User: The target is a YdhR family protein from Bradyrhizobium.

Target sequence: MITAVVRYKLPPQIDYAACREHFHKIAPDFREVTGLISKHFIWSENGWAGGVYQWERIEDAKAFYTGPWLEGIIQRYGMKPQIDFYEVFAVTDNTRGKIELFKETVASKWL

Starting nanobody, numbered sequentially along the chain: QVQLQESGGGLVQAGGSLRLSCAASGNTFRIYLMGWYRQAPGKEREFVAAIWRSGVTDYADSVKGRFTISRDNAKNTVYLQMNSLKPEDTAVYYCASNNNKYWGQGTQVTVSS

Predicted structure:
């Protein structure tokens, strides 16, 4: 399991309401994204927005972030997104009453 | 598992219009995003436009206001309406799906001055 943290700065013409409206509109499409476990669409008072993604595999994440999503982000926000990848060692899910423990991944460079 | 077929390319005079189509077949029910790219001779392939299943669109700055991407979900077909065409729009136009895993063969667009 991989966590990806994606951030970009909102340009002045995209305020809080416009950001929320866009995220509400596009969020249902992420149900069909291959290898995506979950995504939180996030906004901060400091004018940054983005998403926190849980991926099954790094390959699915890389394919998504190097595809047309990336071009759309650059065009919409006028910058390359900041993307950081994290290997997940454990998940505590109190909503489902579930603990998952992950073993060390076979050495692949981060990648 | 997914096949993409472009059509609608051709020769057109500057200021003219063309409409490209991309028909998807195979396992199309998982297509959440479709897009158009183009490649001119001696240049790298560049992004043109994309459309999400929700209808949200993104455009390259070079085509904003002139090109319109649209989608017919019932037909699994994406369209690129190209208006006010310029000679610099001359390229092979490629359709791609999702994370650029699936690509069409391309369709030639030639804009004469």
């Amino acid at each position: 399991m991989i966590t990806a943290v994606v951030r970009y700065k909102l340009p002045p013409q995209i305020d809080y309401a416009a950001c929320r409206e866009h995220f509400h509109k596009i969020a249902p499409d992420f149900r069909e994204v291959t290898g995506l476990i979950s995504k939180h669409f996030i906004w901060s008072e400091n004018g940054w927005a983005g998403g926190v993604y849980q991926w099954e595999r790094i390959e699915d994440a890389k394919a998504f972030y190097t595809g047309p999503w990336l071009e759309g982000i650059i065009q919409r926000y006028g910058m390359k997104p900041q993307i950081d990848f994290y290997e997940v060692f454990a998940v505590t899910d109190n909503t489902r009453g579930k603990i998952e423990l992950f073993k060390e991944t076979v050495a692949s460079k981060w990648l | 598992q997914v096949q993409l077929q472009e059509s609608g390319g051709g020769l057109v005079q500057a200021g003219g219009s063309l409409r490209l189509s991309c028909a998807a077949s195979g396992n199309t029910f998982r297509i959440y995003l479709m897009g158009w790219y183009r490649q001119a001779p001696g240049k790298e392939r560049e992004f043109v436009a994309a459309i999400w299943r929700s209808g949200v669109t993104d455009y390259a700055d070079s085509v904003k206001g002139r090109f319109t991407i649209s989608r017919d979900n019932a037909k699994n077909t994406v369209y690129l309406q190209m208006n006010s065409l310029k000679p610099e729009d001359t390229a092979v136009y490629y359709c791609a799906s999702n994370n650029n895993k699936y690509w069409g063969q391309g369709t030639q667009v030639t804009v004469s001055s």

Model: All structures and binding effects here are model predictions, not experimental findings.

User: Assume R30Y/S54T/N98L is introduced into the binder. Is binding predicted to drop?

Model: Yes, it is predicted to drop sharply, and the mutant has no reliable pose. The binder's Ser54, in CDR2, hydrogen-bonds to the target's Asp29, while its Arg30 and Asn98 only graze the target. Threonine's extra methyl might crowd that site, though any of the changes could be responsible.

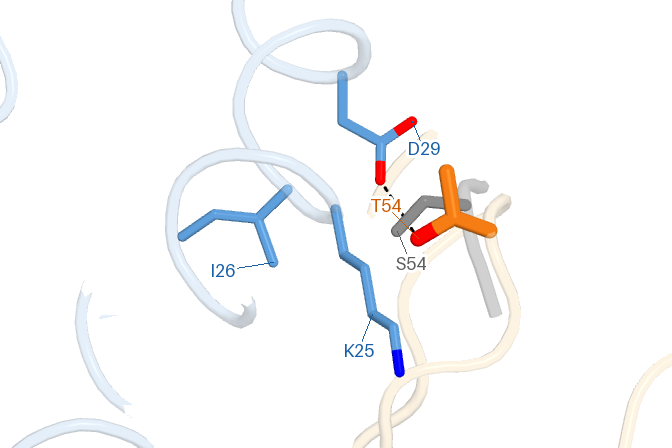
S54T beside target Lys25, Ile26 and Asp29, with the old side chain gray, the new one orange and target residues blue. The close-ups each come from a single predicted structure, whose polar contacts are dashed; the text counts only contacts that most of the models share.

User: Does S54D/Y59F strengthen binding?

Model: No, predicted binding gets much weaker, with no dependable placement. Binder Asp54 would put a negative charge beside target Asp29, so repulsion is plausible. Binder Tyr59 only brushes target Gln75, making it a less likely cause.

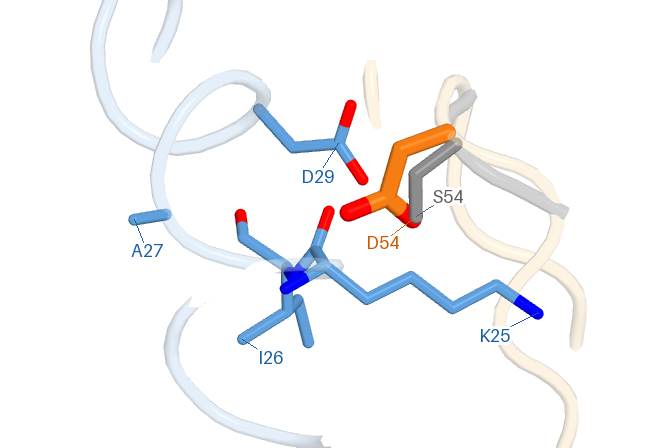
S54D laid onto the baseline pose, near target Lys25, Ile26, Ala27 and Asp29.

User: Explain what F29I/L33V does to binding.

Model: It leaves predicted binding essentially unchanged, so the starting design remains the baseline. In the binder's CDR1, Ile29 is as peripheral as phenylalanine, and Val33 rests on target Pro68 as leucine does. A smaller hydrophobic side chain seems enough for that contact.

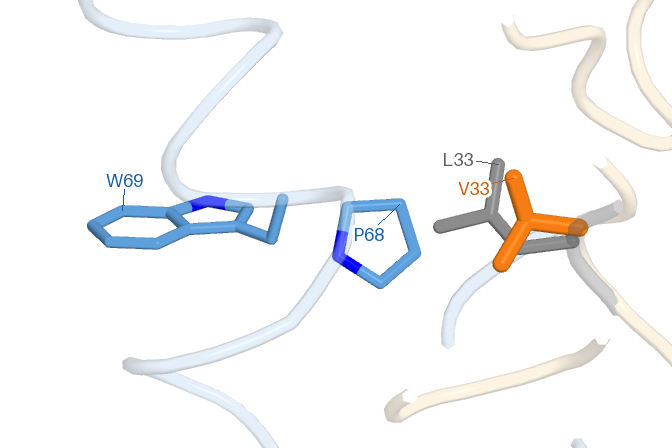
L33V next to target Pro68 and Trp69.

User: With F29V/Y59N, would the binder hold on more firmly?

Model: No, about as firmly as before, by prediction. Binder positions 29 and 59 skim target Glu32 and Gln75, respectively, both before and after. Neither appears to need an aromatic ring.

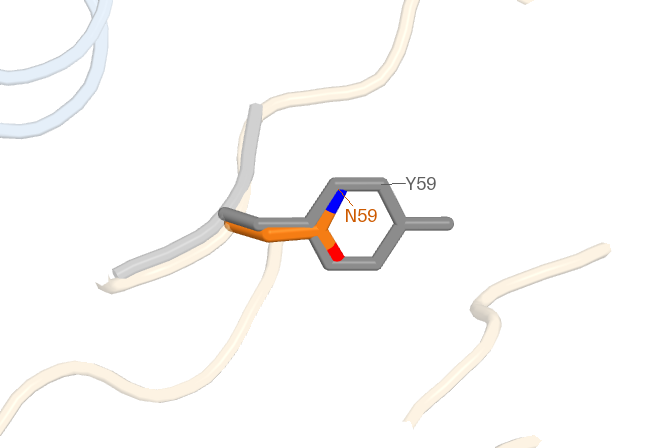
Y59N, with no target residue close enough to draw.

User: Is the L33I/A50S/A96S mutant going to bind worse?

Model: No, it is predicted to bind better and becomes the baseline. Binder Ile33 keeps the contact with target Pro68, and neither new serine touches the target consistently. The binder's Ser54 gains contact with target Lys25 and its Val56 with His22, while some contacts with target Gln75 and Pro68 disappear. These shifts don't clearly explain the gain.

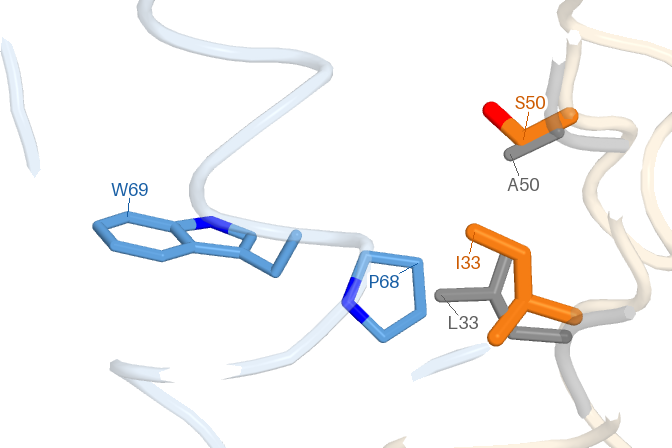
L33I and A50S with target Pro68 and Trp69.

User: Assume Y32F/S54Y is added to that baseline. Is binding predicted to drop?

Model: Yes, it is predicted to fall steeply, leaving no credible pose. Binder Tyr32 lies against target Glu32, Val33 and Phe64, and phenylalanine would keep its ring. The larger disturbance is probably at binder position 54, where tyrosine may not fit the space serine occupies beside target Lys25 and Asp29.

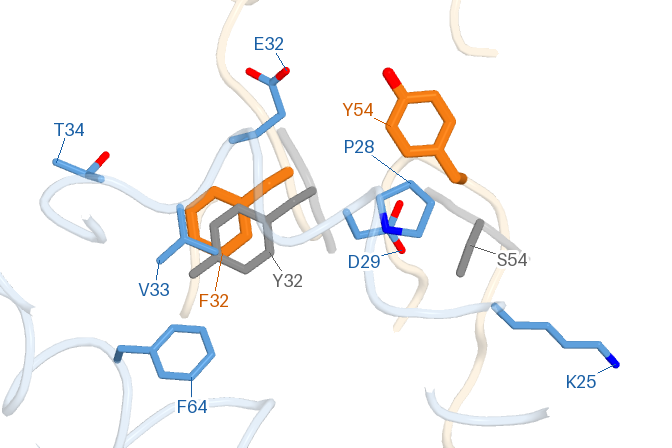
Y32F and S54Y with target Lys25, Asp29, Glu32, Val33 and Phe64.

User: Does V56T/Y59E strengthen binding?

Model: No, modelled binding gets weaker. Binder Val56 touches target His22 and Lys25, whereas the more polar threonine touches Ile26 instead. In this baseline, the backbone of binder Tyr59 hydrogen-bonds to target Gln75, and with glutamate that fades to a glancing contact. Either loss could matter.

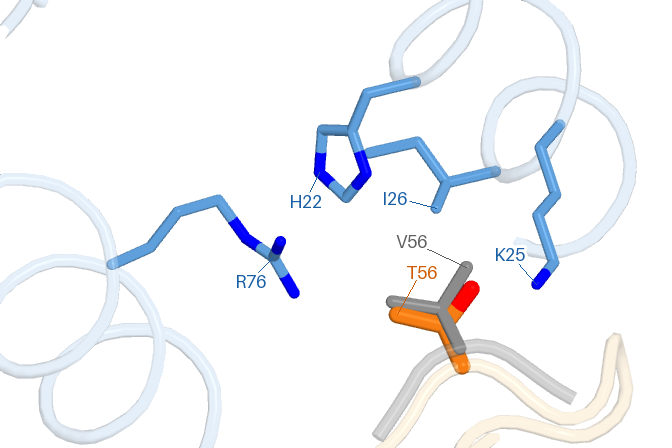
V56T among target His22, Lys25, Ile26 and Arg76.

User: What does Y32N/R53K do to binding?

Model: It impairs predicted binding. Binder Lys53 preserves arginine's salt bridge to target Glu32. Binder Asn32, however, reaches only Glu32, giving up target Val33 and Phe64, and binder Asn99 loses target Ala63. The reduced hydrophobic contact is the likelier cause.

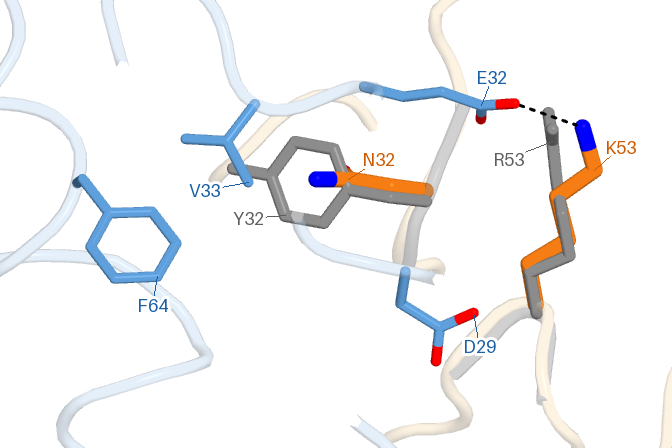
Y32N and R53K with target Asp29, Glu32, Val33 and Phe64.

User: Would R53N/N99W give a firmer hold?

Model: No, the predicted hold is far looser, and the pose becomes uncertain. Neutral Asn53 in the binder cannot form the salt bridge to target Glu32. In CDR3, Asn99 sits against target Ala63 and Phe64, where tryptophan may be too bulky. The effects cannot be separated.

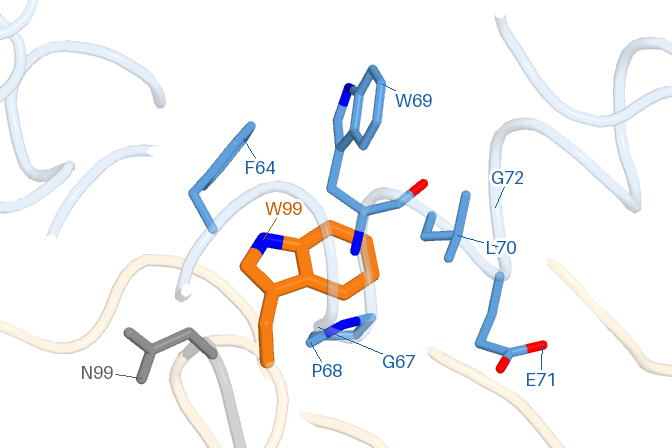
N99W laid onto the baseline pose, near target Phe64, Gly67, Pro68 and Trp69.

User: Is the Y32M/T57R mutant going to bind worse?

Model: Yes, much worse in the prediction, with no convincing arrangement on the target. Methionine replaces the binder's ring against target Glu32, Val33 and Phe64. Binder Thr57 hydrogen-bonds through its backbone to target Arg76, so an arginine there might bring like charges together.

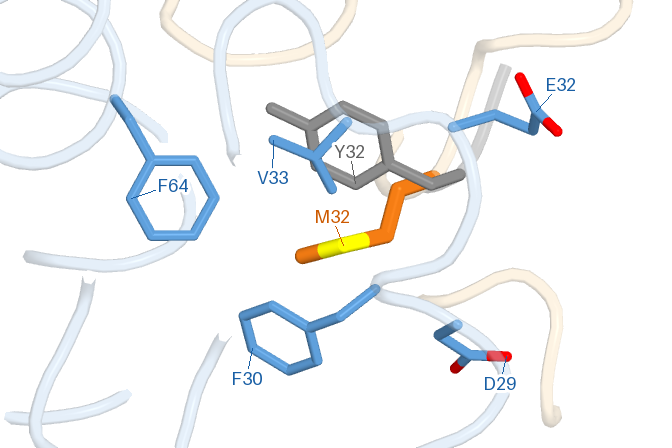
Y32M with target Asp29, Phe30, Glu32, Val33 and Phe64.

User: Suppose Y32F/R53L is introduced. Is binding predicted to drop?

Model: Yes, it is predicted to drop. Binder Phe32 retains tyrosine's contacts, but Leu53 loses the salt bridge and only grazes target Asp29 and Glu32. Contacts with target Lys25 and His22 also go. Leucine seems to offer this acidic patch little in return. Since Phe32 allows a pose here, Tyr54 looks more suspect in Y32F/S54Y.

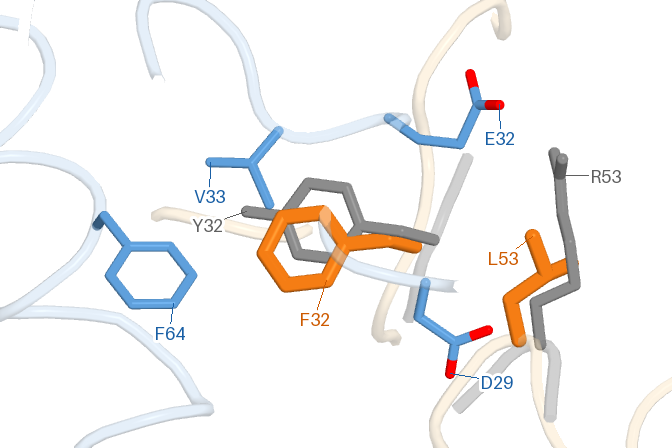
Y32F and R53L with target Asp29, Glu32, Val33 and Phe64.

User: Does Y32W/N99A strengthen binding?

Model: No, computed binding gets weaker. Binder Trp32 touches the same residues as tyrosine, so its larger ring gains no new partner. Binder Ala99 keeps target Ala63 but no longer reaches Phe64, which may account for the decline.

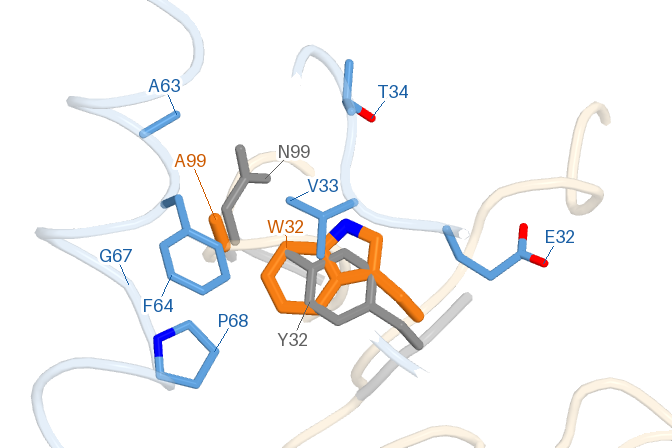
Y32W and N99A with target Glu32, Val33, Ala63 and Phe64.

User: Explain what W52Y/R53P does to binding.

Model: It enhances predicted binding, and this mutant becomes the baseline. Binder Tyr52 keeps tryptophan's contacts with target Ile26, Asp29 and Phe30 but gives up Phe64 and Trp69, which binder Ile33 now reaches. Binder Pro53 trades the salt bridge for contact with target Asp29. The binder's framework Tyr37 also meets target Glu71, while its Tyr32 leaves target Phe64. The smaller ring may let the surfaces settle differently, and proline may stiffen CDR2, but neither change is tested alone.

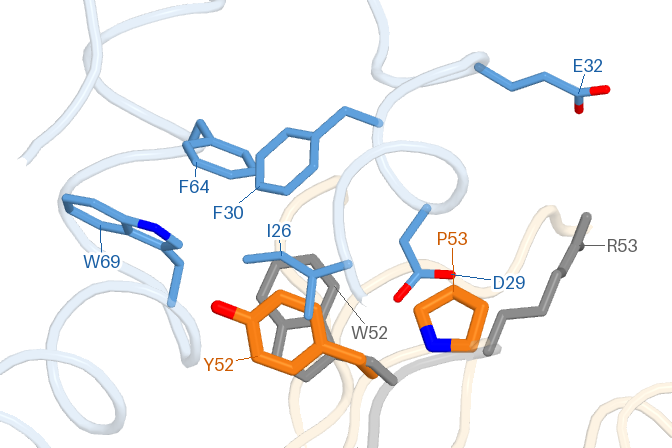
W52Y and R53P with target Ile26, Asp29, Phe30, Glu32, Phe64 and Trp69.

User: Would S50A/P53L make that baseline hold on more firmly?

Model: No, far less firmly according to the model, which finds no trustworthy pose. Binder Ser50 only skims target Pro68 and Gly72, and the starting design accommodates alanine there. Suspicion therefore falls on losing binder Pro53, with its constrained backbone and its contact with target Asp29.

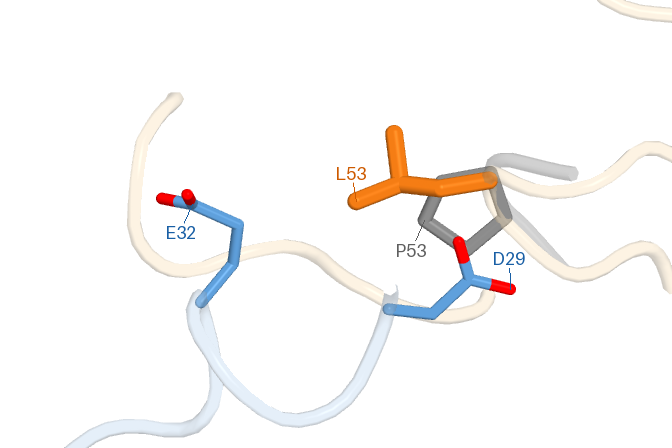
P53L beside target Asp29 and Glu32.

User: Is the I33M/G35W mutant going to bind worse?

Model: Yes, predicted binding is far worse, and the placement is unresolved. Binder Ile33 nestles against target Phe64, Pro68 and Trp69, and flexible methionine may fit less well. Binder Gly35 lies just within reach of Pro68, so tryptophan there could obstruct the approach.

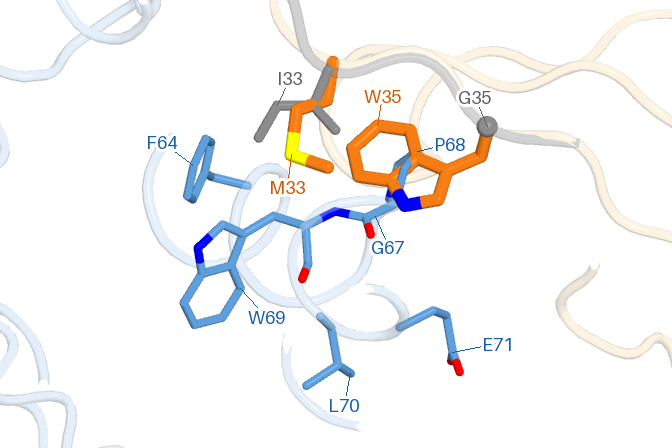
I33M and G35W laid onto the baseline pose, near target Phe64, Pro68 and Trp69.

User: Assume Y32W/Y52V is introduced. Is binding predicted to drop?

Model: Yes, a large drop is predicted, without a well-defined complex. In this baseline, binder Tyr32 hydrogen-bonds to target Thr34, presumably through the hydroxyl that tryptophan lacks. Binder Val52 is probably too short to cover target Ile26, Asp29 and Phe30 as a ring does.

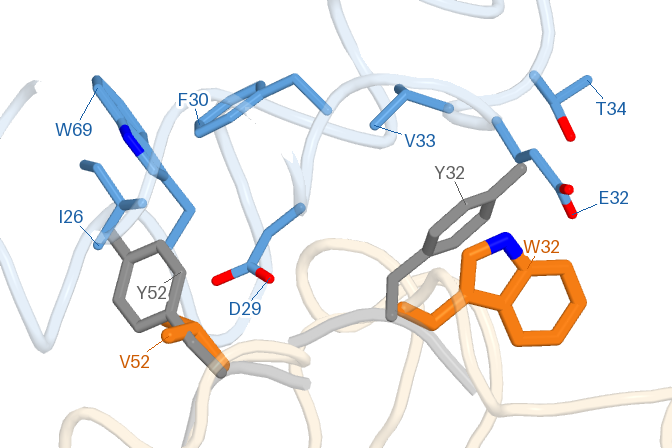
Y32W and Y52V laid onto the baseline pose, near target Ile26, Asp29, Phe30 and Thr34.

User: Does F29P/Y32Q strengthen binding?

Model: Yes, it strengthens predicted binding, and both changes join the baseline. Binder Gln32 exchanges the hydrogen bond to target Thr34 for one to the backbone of Glu32, and also leans on Val33. Its reach and amide tip seem to suit this target loop. Binder Pro29 only brushes Glu32 but might help by shaping CDR1.

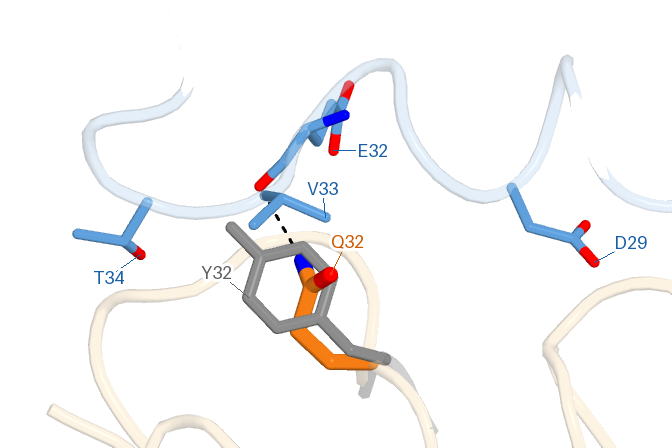
Y32Q with target Asp29, Glu32, Val33 and Thr34.

User: What does I33L/Y52Q do to binding?

Model: It severely impairs predicted binding, and no reliable pose emerges. Binder Gln52 removes the aromatic face against target Ile26, Asp29 and Phe30. Leucine is compatible with binder position 33 in the starting design, so the lost ring is the stronger suspect, although leucine may not reproduce isoleucine's contacts with target Phe64 and Trp69.

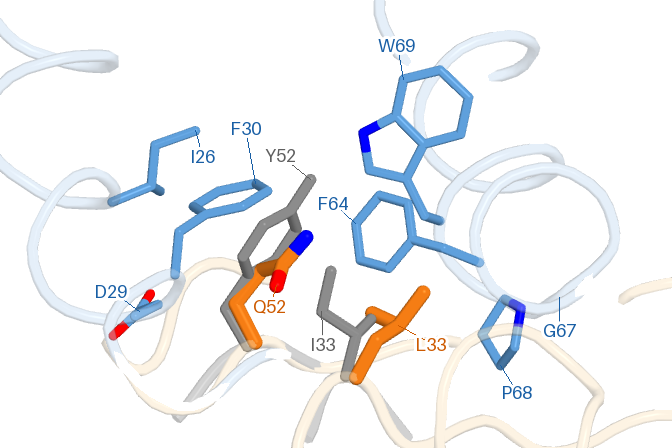
I33L and Y52Q laid onto the baseline pose, near target Ile26, Phe30, Phe64, Pro68 and Trp69.

User: With S50T/N98S, would the binder hold on more firmly?

Model: No, the predicted hold is about the same, and the baseline stays. Binder Asn98 hydrogen-bonds to the backbone of target Phe64 and Trp69 and touches Phe64 and Gly67, whereas serine merely rests against Phe64. Binder Thr50 gains contact with target Pro68, and binder Asp58 with target Gln75, which may offset the loss.

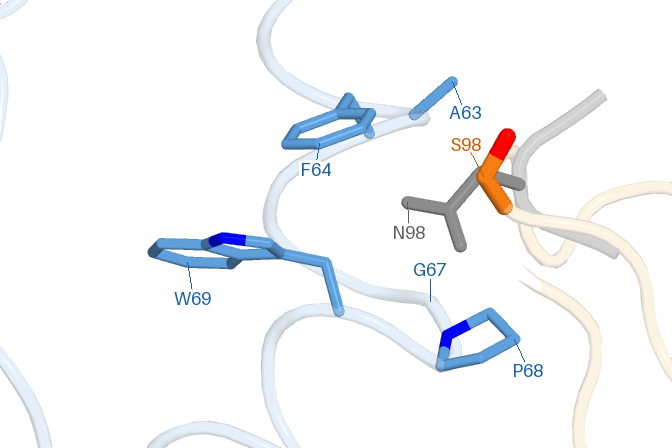
N98S with target Ala63, Phe64, Gly67, Pro68 and Trp69.

User: Which design is best overall?

Model: The one carrying F29P/Y32Q/L33I/A50S/W52Y/R53P/A96S. It has a confidently modelled interface and is predicted to bind far better than the starting design.

Final sequence: QVQLQESGGGLVQAGGSLRLSCAASGNTPRIQIMGWYRQAPGKEREFVASIYPSGVTDYADSVKGRFTISRDNAKNTVYLQMNSLKPEDTAVYYCSSNNNKYWGQGTQVTVSS

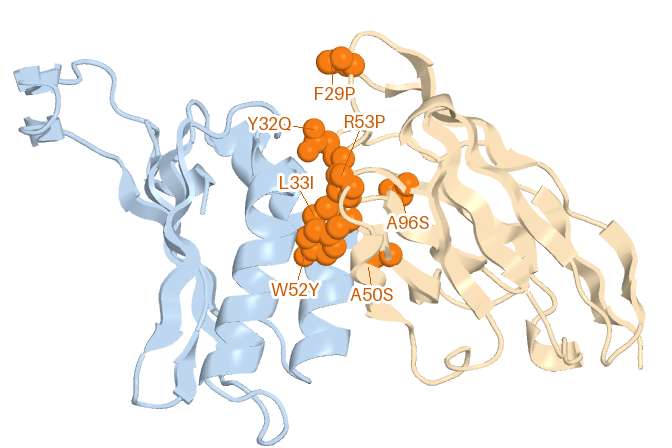
The final complex, with the target pale blue, the binder pale orange and side chains that differ from the start as orange spheres.

User: What does this target want from a binder?

Model: The predictions favor close coverage of its helical surface, with polar contacts around it. In the binder's CDR2, they favor an aromatic ring at 52, preferably tyrosine paired with Pro53, against target Ile26, Asp29 and Phe30. Small Ser54 hydrogen-bonds to target Asp29, and hydrophobic Val56 rests on target Lys25 and Ile26. The binder's Thr57 backbone and acidic Asp58 engage target Arg76.

In CDR1, they favor branched, hydrophobic Ile33 against target Phe64, Pro68 and Trp69, and Gln32, introduced alongside Pro29, for the target loop at Glu32 and Val33. The binder's framework Tyr37 and Phe47 cover target Glu71. Its Asn98 bonds to the target backbone, though serine is tolerated there together with Thr50.

The predictions disfavor replacing the binder's Ser54 with larger or acidic residues, removing the ring at 52, or putting leucine at 53, tryptophan at 35 or 99, or arginine at 57. Every mutant combines changes, so these preferences for individual positions remain inferences.